Engineer: The target is septation protein SpoVG, with this sequence: MNISEIRITLRDDNKLKGFASITIDNAFVIRGLKVIEGASGLFIAMPSRKRRDGTFQDIAHPINVETRELMERQVIAAYRKELQRVESGEIPPPERQGSFGGGNGDSVMEERF

The starting minibinder is: SPEERARFFNRIKDAFFDNREEFEAYYAAFVRNKGDAAVFSGLSEEDAEIFYSLFTEYRRLYEQ

Folding the sequences together gives this model.
């Protein structure tokens, strides 16, 4: 398995630091991986979706630890590179999470996509 | 391996709780309810989704 591209969406949050998509062999995309800050460092969580009954369902996952670690190492490396681009001023910082407490106008809703 | 299992479990615990007993209670409830999100009703939907993803991965890799 060859990860040919990784795209990171950063978040300004204490625990959920961002989302990742990975492209396999320039041919298949898995979206919705999460980059998470734990006490022992960064790790990733696999994508899931919420079902109508309120339960969650996984979308994609590795079937062995070797693949899981490969995905994690590469996604975390991409996350750190993207974070460095923000810190150097190359790209703008992410929007602050938790700003919902003040309420958003309708025009802001379309910007969230 | 048992060591890998313990490390993975502790990463999940440390990400969201300072209290091991509380975390283990959530995990036990998660397993008992087959991943029903209702066991996470005291958490935000975002946190509940993250817990679901992590607990499900942990079970697939280390408890199957």
């Amino acid at each position: 398995m060859n990860i040919s591209e990784i795209r990171i969406t950063l978040r300004d949050d204490n625990k959920l630091k961002g989302f990742a998509s990975i492209t396999i062999d320039n041919a298949f995309v898995i979206r919705g991986l999460k980059v998470i800050e734990g006490a022992s460092g960064l790790f990733i969580a696999m994508p899931s979706r919420k079902r109508r009954d309120g339960t969650f369902q996984d979308i994609a996952h590795p079937i062995n630890v070797e693949t899981r670690e490969l995905m994690e190492r590469q996604v975390i490396a991409a996350y750190r590179k993207e974070l460095q681009r923000v810190e150097s001023g190359e790209i703008p910082p992410p929007e602050r999470q938790g700003s919902f407490g003040g309420g958003n106008g309708d025009s802001v809703m379309e910007e969230r996509f | 391996s048992p060591e890998e299992r313990a490390r993975f479990f502790n990463r999940i615990k440390d990400a969201f709780f300072d209290n091991r007993e509380e975390f283990e209670a959530y995990y036990a409830a998660f397993v008992r309810n087959k991943g029903d999100a209702a066991v996470f009703s005291g958490l935000s939907e975002e946190d509940a989704e993250i817990f679901y993803s992590l607990f499900t991965e942990y079970r697939r890799l280390y408890e199957q």

Analyst: All structures and binding effects here are computed, not measured.

Engineer: Is the mutant with G35F and A48V predicted to be the better binder?

Analyst: No, predicted worse, so the starting design remains the parent. The binder's loop residue G35 has no stable contact, while A48 in helix 3 rests against target F56. The mutant cannot be placed reliably, so crowding by the larger side chains is only a guess.

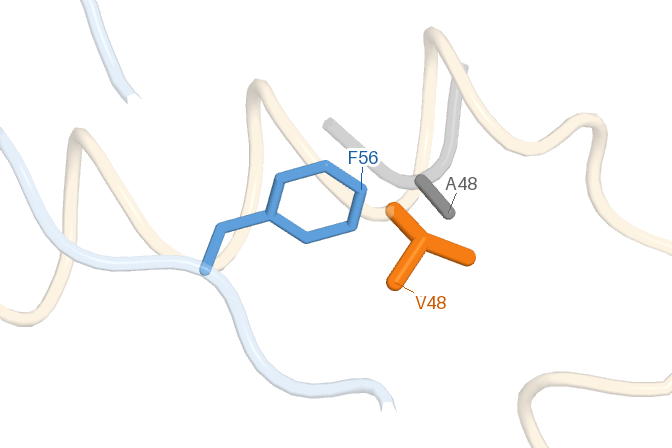
Binder edit A48V beside target F56, with the old side chain gray, the new one orange and target residues blue. Each close-up shows one of several predicted models, with close polar atoms joined by dashes; a bond that most other predictions lack is treated as absent in the text.

Engineer: Does the binder bind better with E4R, D36S, E49Q and E57D?

Analyst: Yes, predicted better, and this becomes the parent. In helix 1, E4R replaces repulsion from target E69 with salt bridges to E66 and E69, plus packing against V65. Binder Q49 gives up a salt bridge to target K34 but hydrogen-bonds to the S48 backbone. Binder D57 keeps the bridge to target R68, and D36S loses a glancing contact with target T55. The charge reversal plausibly helps, though no edit is isolated.

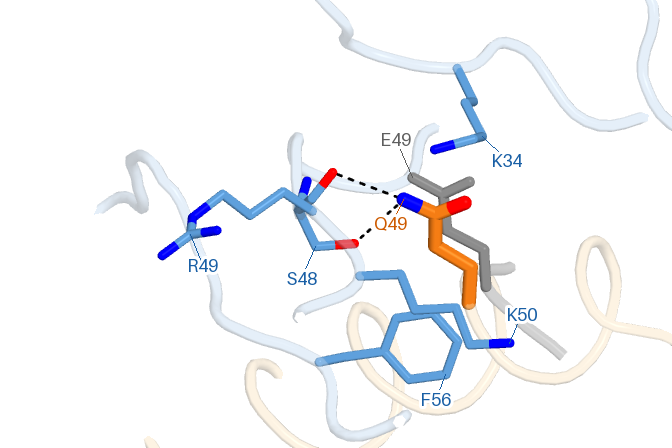
Binder edit E49Q with target K34, S48, R49, K50 and F56.

Engineer: Would Q49F with I50F hurt the binder's grip?

Analyst: Yes, it is predicted to weaken binding, so the parent stays. Binder Q49 hydrogen-bonds to target S48, and binder I50 lies against target K34 and I36. Phenylalanine cannot form those side-chain bonds and may be too bulky, but the mutant's placement is uncertain.

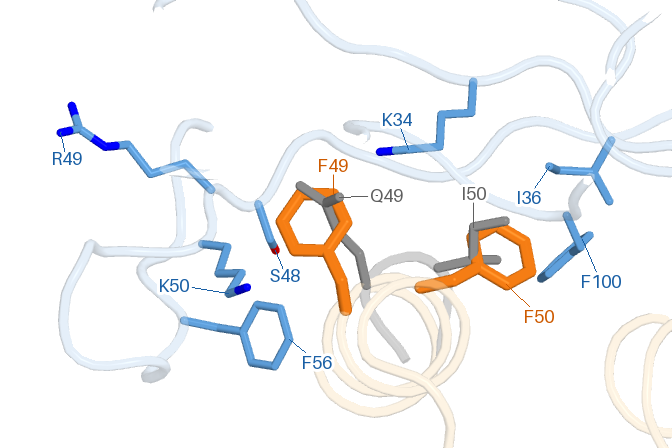
Binder edits Q49F and I50F with target residues including K34, I36, S48 and F56.

Engineer: True or false: D14W with R60Y makes a weaker binder.

Analyst: True, it is predicted weaker, and both are dropped. Binder D14 hydrogen-bonds to target S40, while binder R60 pairs with target D58 and touches H61. Tyrosine cannot supply that charge pair, a possible cause, although no dependable structure emerges.

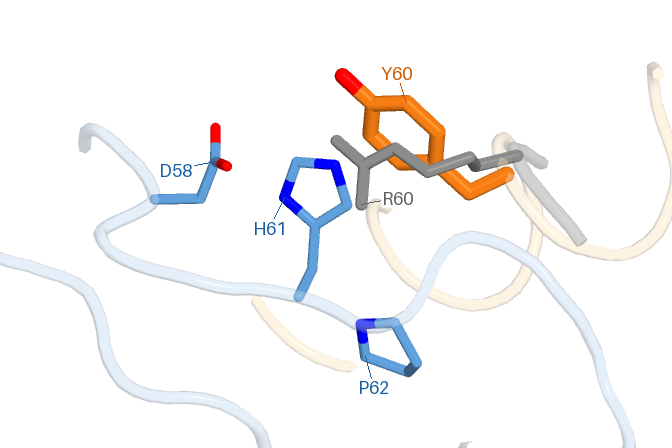
Binder edit R60Y with target D58, H61 and P62.

Engineer: Is the mutant with Y52F and D57N predicted to bind better?

Analyst: No, predicted worse, and neither is kept. Binder Y52 lies along target S48, F56, Q57 and D58, hydrogen-bonding to the D58 backbone, and binder D57 pairs with target R68. Removing a hydroxyl and a charge may cost those polar links, but the new contacts are unresolved.

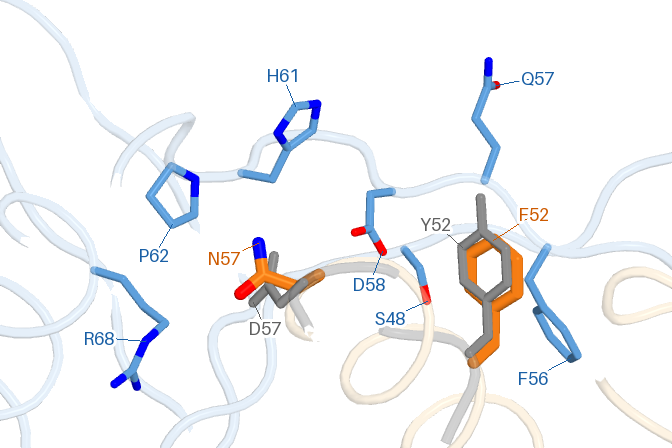
Binder edits Y52F and D57N with target residues including F56, D58 and R68.

Engineer: Does the binder bind better with S53W and L61F?

Analyst: No, computed binding is worse, so the parent stands. Binder S53 hydrogen-bonds to target S48 and the M46 backbone, while binder L61 nestles against target P62, I63, N64 and R68. Large rings may not fit there, though no trustworthy arrangement confirms it.

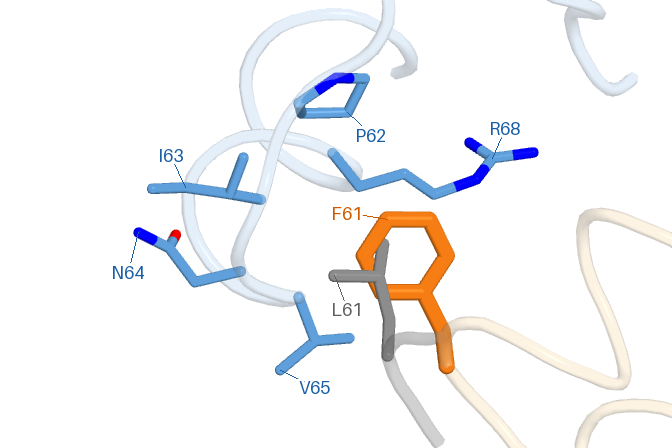
Binder edit L61F with target P62, I63, N64, V65 and R68.

Engineer: Would F8M with A48I hurt the grip?

Analyst: No, predicted binding holds steady, and the parent is unchanged. Binder M8 still meets target R68, and binder I48 still meets target F56. Some contacts shift elsewhere, but both positions seem to tolerate these nonpolar replacements.

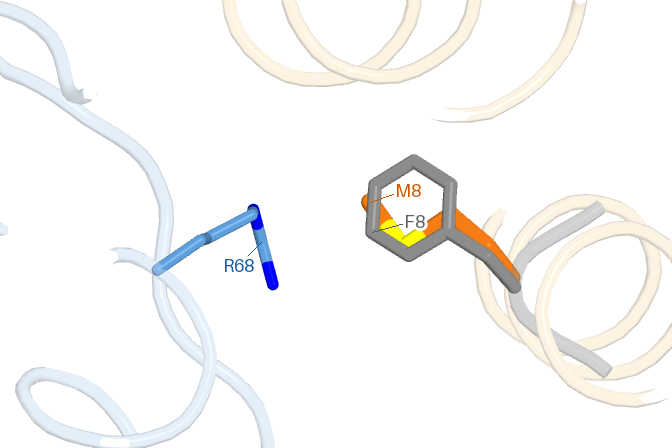
Binder edit F8M with target R68.

Engineer: True or false: E45R, E46D, I50G and L54M together weaken binding.

Analyst: True, it is predicted far weaker, and all are discarded. Binder E45 and E46 form salt bridges with target K50 and R11, respectively. Binder I50 and L54 cover target K34, I36, F43 and A45. Facing lysine with arginine and stripping away isoleucine's side chain could both hurt, but the mutant has no reliable placement.

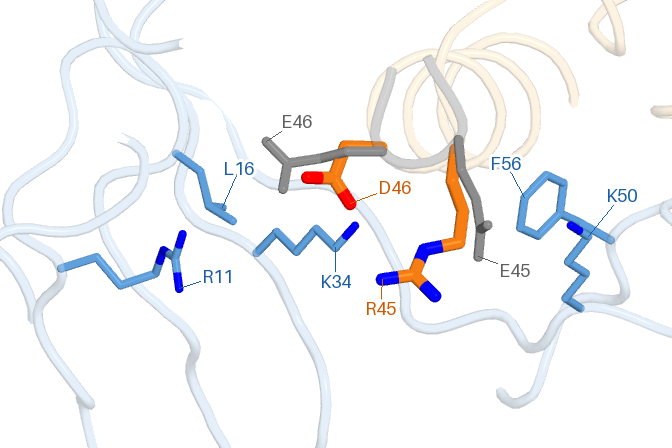
Binder edits E45R and E46D with target residues including R11, L16 and K50.

Engineer: Is the mutant with F9L and L43F predicted to be the better binder?

Analyst: Yes, predicted better, making it the parent. Neither binder position, 9 in helix 1 or 43 in a loop, consistently touches the target before or after. Binder R4 gains packing against target E69, while some polar links disappear elsewhere. The contacts do not explain the gain.

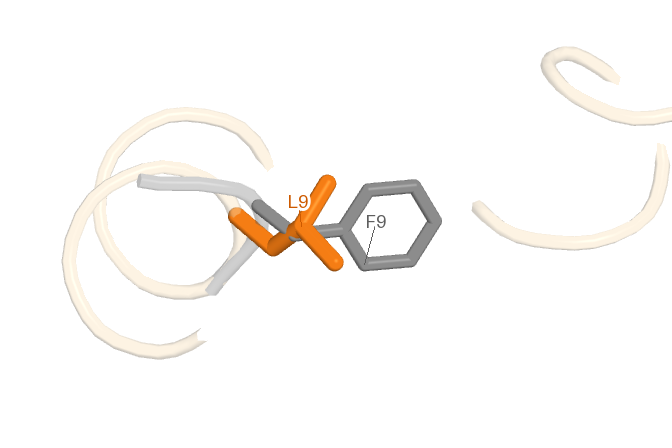
Binder edit F9L, with no target residue near enough to draw.

Engineer: Does the binder bind better with F8Y and N19S?

Analyst: Yes, predicted better, and both carry forward. Binder Y8 lies against target R68 as phenylalanine did, and binder loop position 19 stays without a stable contact. A more polar ring may suit the arginine, but no changed contact accounts for the result.

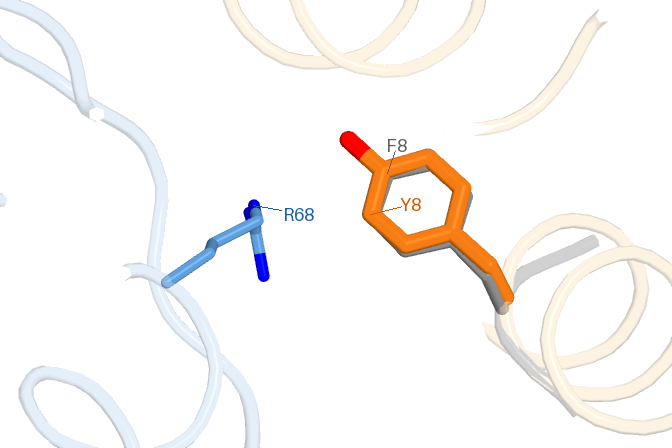
Binder edit F8Y with target R68.

Engineer: Would F23L hurt the grip?

Analyst: No, it is predicted to improve it greatly, and this is the new parent. Binder position 23, in helix 2, makes no lasting target contact with either side chain, and binder A48 even loses its contact with target F56. Better packing within the binder is possible, but that is inference.

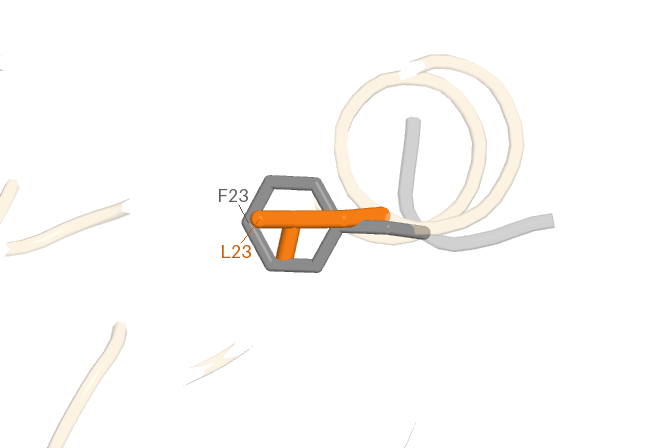
Binder edit F23L, with no target residue close enough to show.

Engineer: True or false: R4E, D14E, A37P and Y52F make a weaker binder.

Analyst: True, predicted weaker, so none is kept. R4E turns the salt bridge with target E69 back into repulsion. Y52F preserves packing but removes this parent's hydrogen bond to the target D58 backbone. Those losses may outweigh the added contacts of binder E14 with target A39 and the S40 backbone, and of binder P37 with target T55.

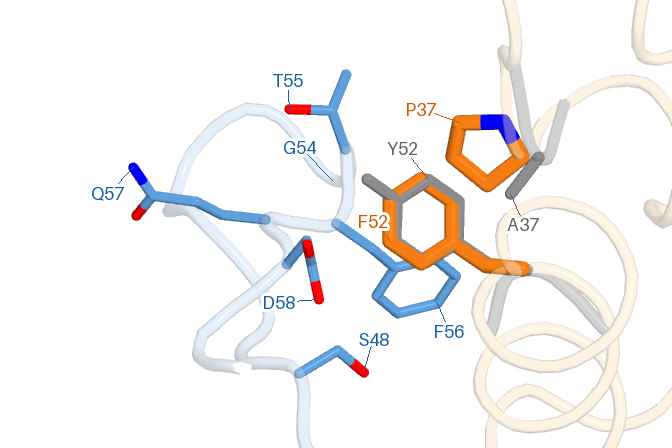
Binder edits Y52F and A37P with target residues including S48, T55, F56 and D58.

Engineer: Is the mutant with F16L and E45K predicted to bind better?

Analyst: No, predicted far worse, and the parent stays. F16L retains contact with target K15 but no longer reaches I36 or F43. E45K loses the salt bridge to target K50, leaving a lysine that only grazes it. Either lost packing or mismatched charge could contribute.

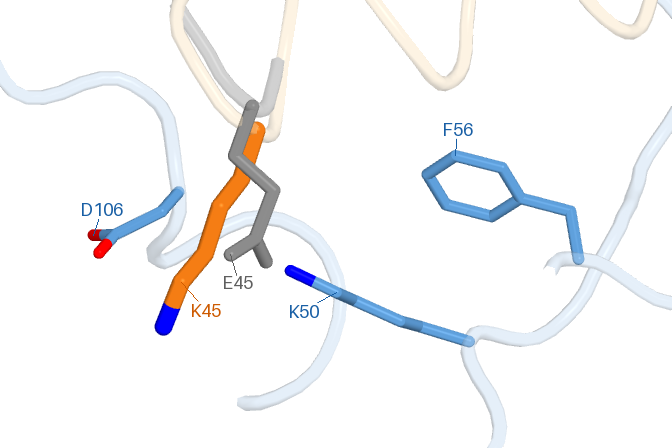
Binder edit E45K with target K50, F56 and D106.

Engineer: Does the binder bind better with N10W, R11Y, E46I and D57A?

Analyst: No, predicted far worse, so all are dropped. R11Y, E46I and D57A remove salt bridges to target E72, R11 and R68, respectively. Binder Y11 touches target S40 and F43, but the other new side chains only brush the target. Nonpolar surface seems a poor substitute for these charge pairs.

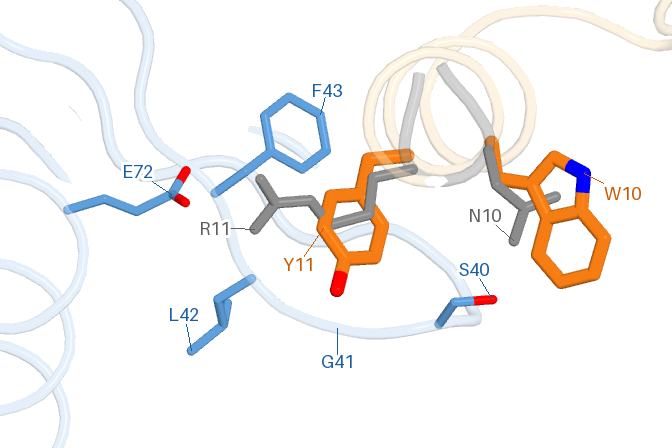
Binder edits R11Y and N10W with target residues including S40, F43 and E72.

Engineer: Would Y8R with R60Q hurt the grip?

Analyst: Yes, predicted binding weakens sharply, and the parent stands. Y8R replaces ring packing against target R68 with a nearby like charge. Binder Q60 still touches target H61 but loses the salt bridge to D58. Both changes look electrostatically unfavorable, though their effects cannot be separated.

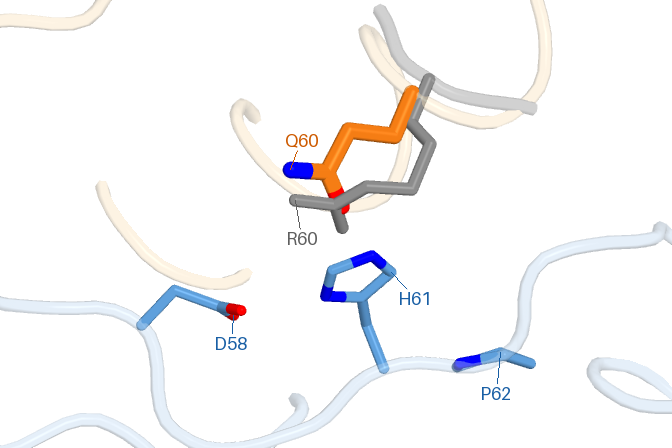
Binder edit R60Q with target D58, H61 and P62.

Engineer: True or false: F51I with T56S makes a weaker binder.

Analyst: False, it is predicted stronger and becomes the parent. Neither helix 3 position had a stable target contact, but binder S56 now hydrogen-bonds to target D58. Binder loop residues G35 and A37 also gain backbone-to-backbone hydrogen bonds with target F56 and G54. Binder I51 stays off the interface, so any contribution is presumably indirect.

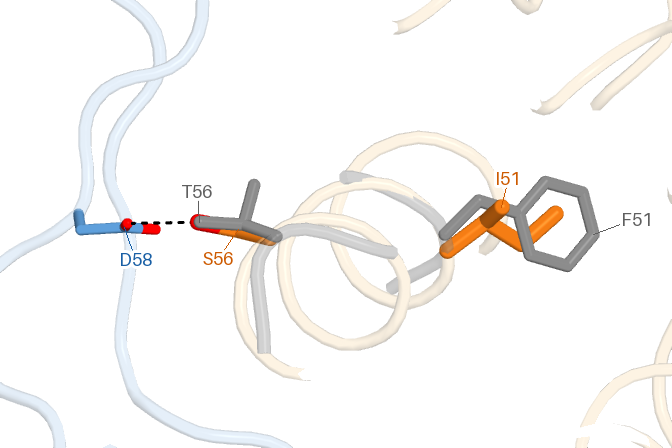
Binder edits T56S and F51I with target D58.

Engineer: Is the mutant with F16Q and R60K predicted to be the better binder?

Analyst: No, predicted far worse, and neither carries forward. Binder F16 rests on target K15 and I36, while binder R60 pairs with target D58 and hydrogen-bonds to H61. Glutamine sacrifices the ring, and lysine keeps the charge without arginine's bonding geometry. Either may matter, but the mutant's position is uncertain.

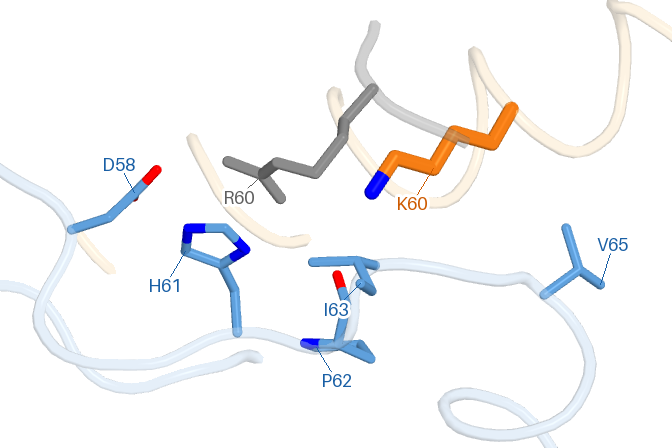
Binder edit R60K laid onto the parent's pose, with target residues including D58 and H61.

Engineer: Does the binder bind better with Q49E?

Analyst: No, predicted about the same, so Q49 stays. Binder E49 regains the salt bridge to target K34 and still touches S48 and F56. However, binder E45 loses its bridge to target K50, and binder S53 its hydrogen bond to target S48. The changes may cancel.

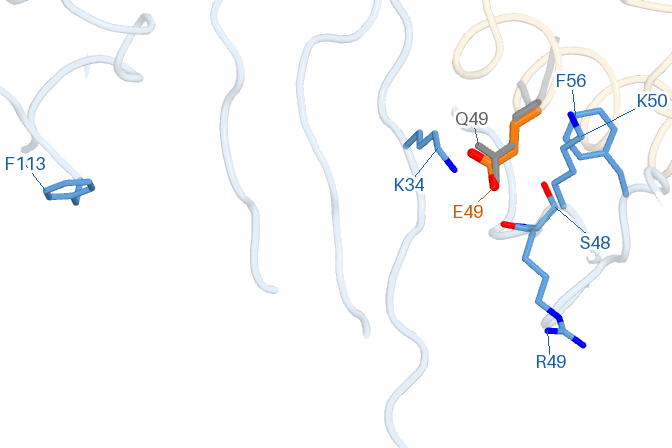
Binder edit Q49E with target residues including K34, S48, K50 and F56.

Engineer: Would Y8H, A37V, I50E and D57N hurt the grip?

Analyst: Yes, predicted binding is far weaker, and the parent is retained. Binder positions 8 and 57 lose target R68, position 37 loses target G54 and F56, and position 50 loses target K34 and I36. A charge beside nonpolar I36 may be costly, but such widespread loss cannot be assigned to one edit.

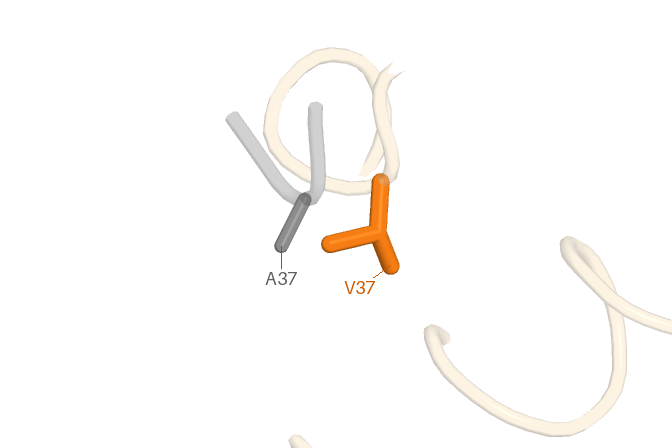
Binder edit A37V with the parent laid onto the new pose and no target residue near enough to draw.

Engineer: Which design comes out best overall?

Analyst: The one carrying E4R, F8Y, F9L, N19S, F23L, D36S, L43F, E49Q, F51I, T56S and E57D. It is predicted to bind far better than the start, with a confidently modelled interface: SPERRARYLNRIKDAFFDSREELEAYYAAFVRNKGSAAVFSGFSEEDAQIIYSLFSDYRRLYEQ

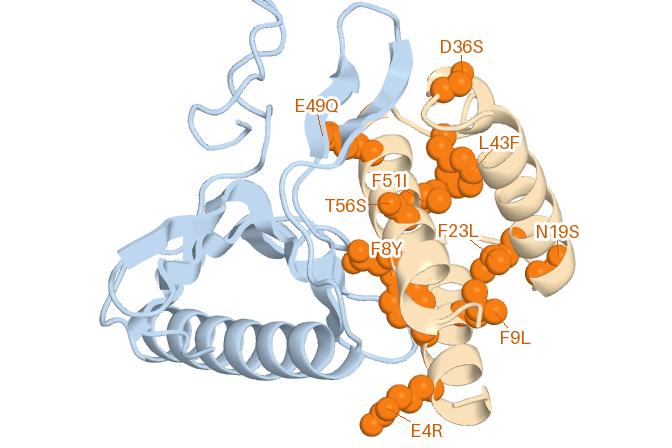
The final complex, with the target pale blue, the binder pale orange and side chains that differ from the start as orange spheres.

Engineer: What does this target want from a binder?

Analyst: The predictions favor matched charges: binder arginines at 4, 11 and 60 facing target E69, E72 and D58, and binder acids at 45, 46 and 57 facing target K50, R11 and R68.

For packing, they favor binder Y8 against target R68, binder F16 and I50 against target I36, and binder Y52 against target F56. Binder leucines at 54 and 61 cover target F43 and I63. Small polar serines at binder 53 and 56 supply hydrogen bonds to target S48 and D58, while binder 49 accepts glutamine or glutamate. Away from the interface, leucine at binder 23 gives the clearest isolated gain.

The predictions disfavor like charges across the interface, lost salt bridges, reduced nonpolar surface at binder 16 or 50, and large rings replacing the polar residues at 49 or 53. Most of that evidence comes from combined edits, so each individual preference remains an inference.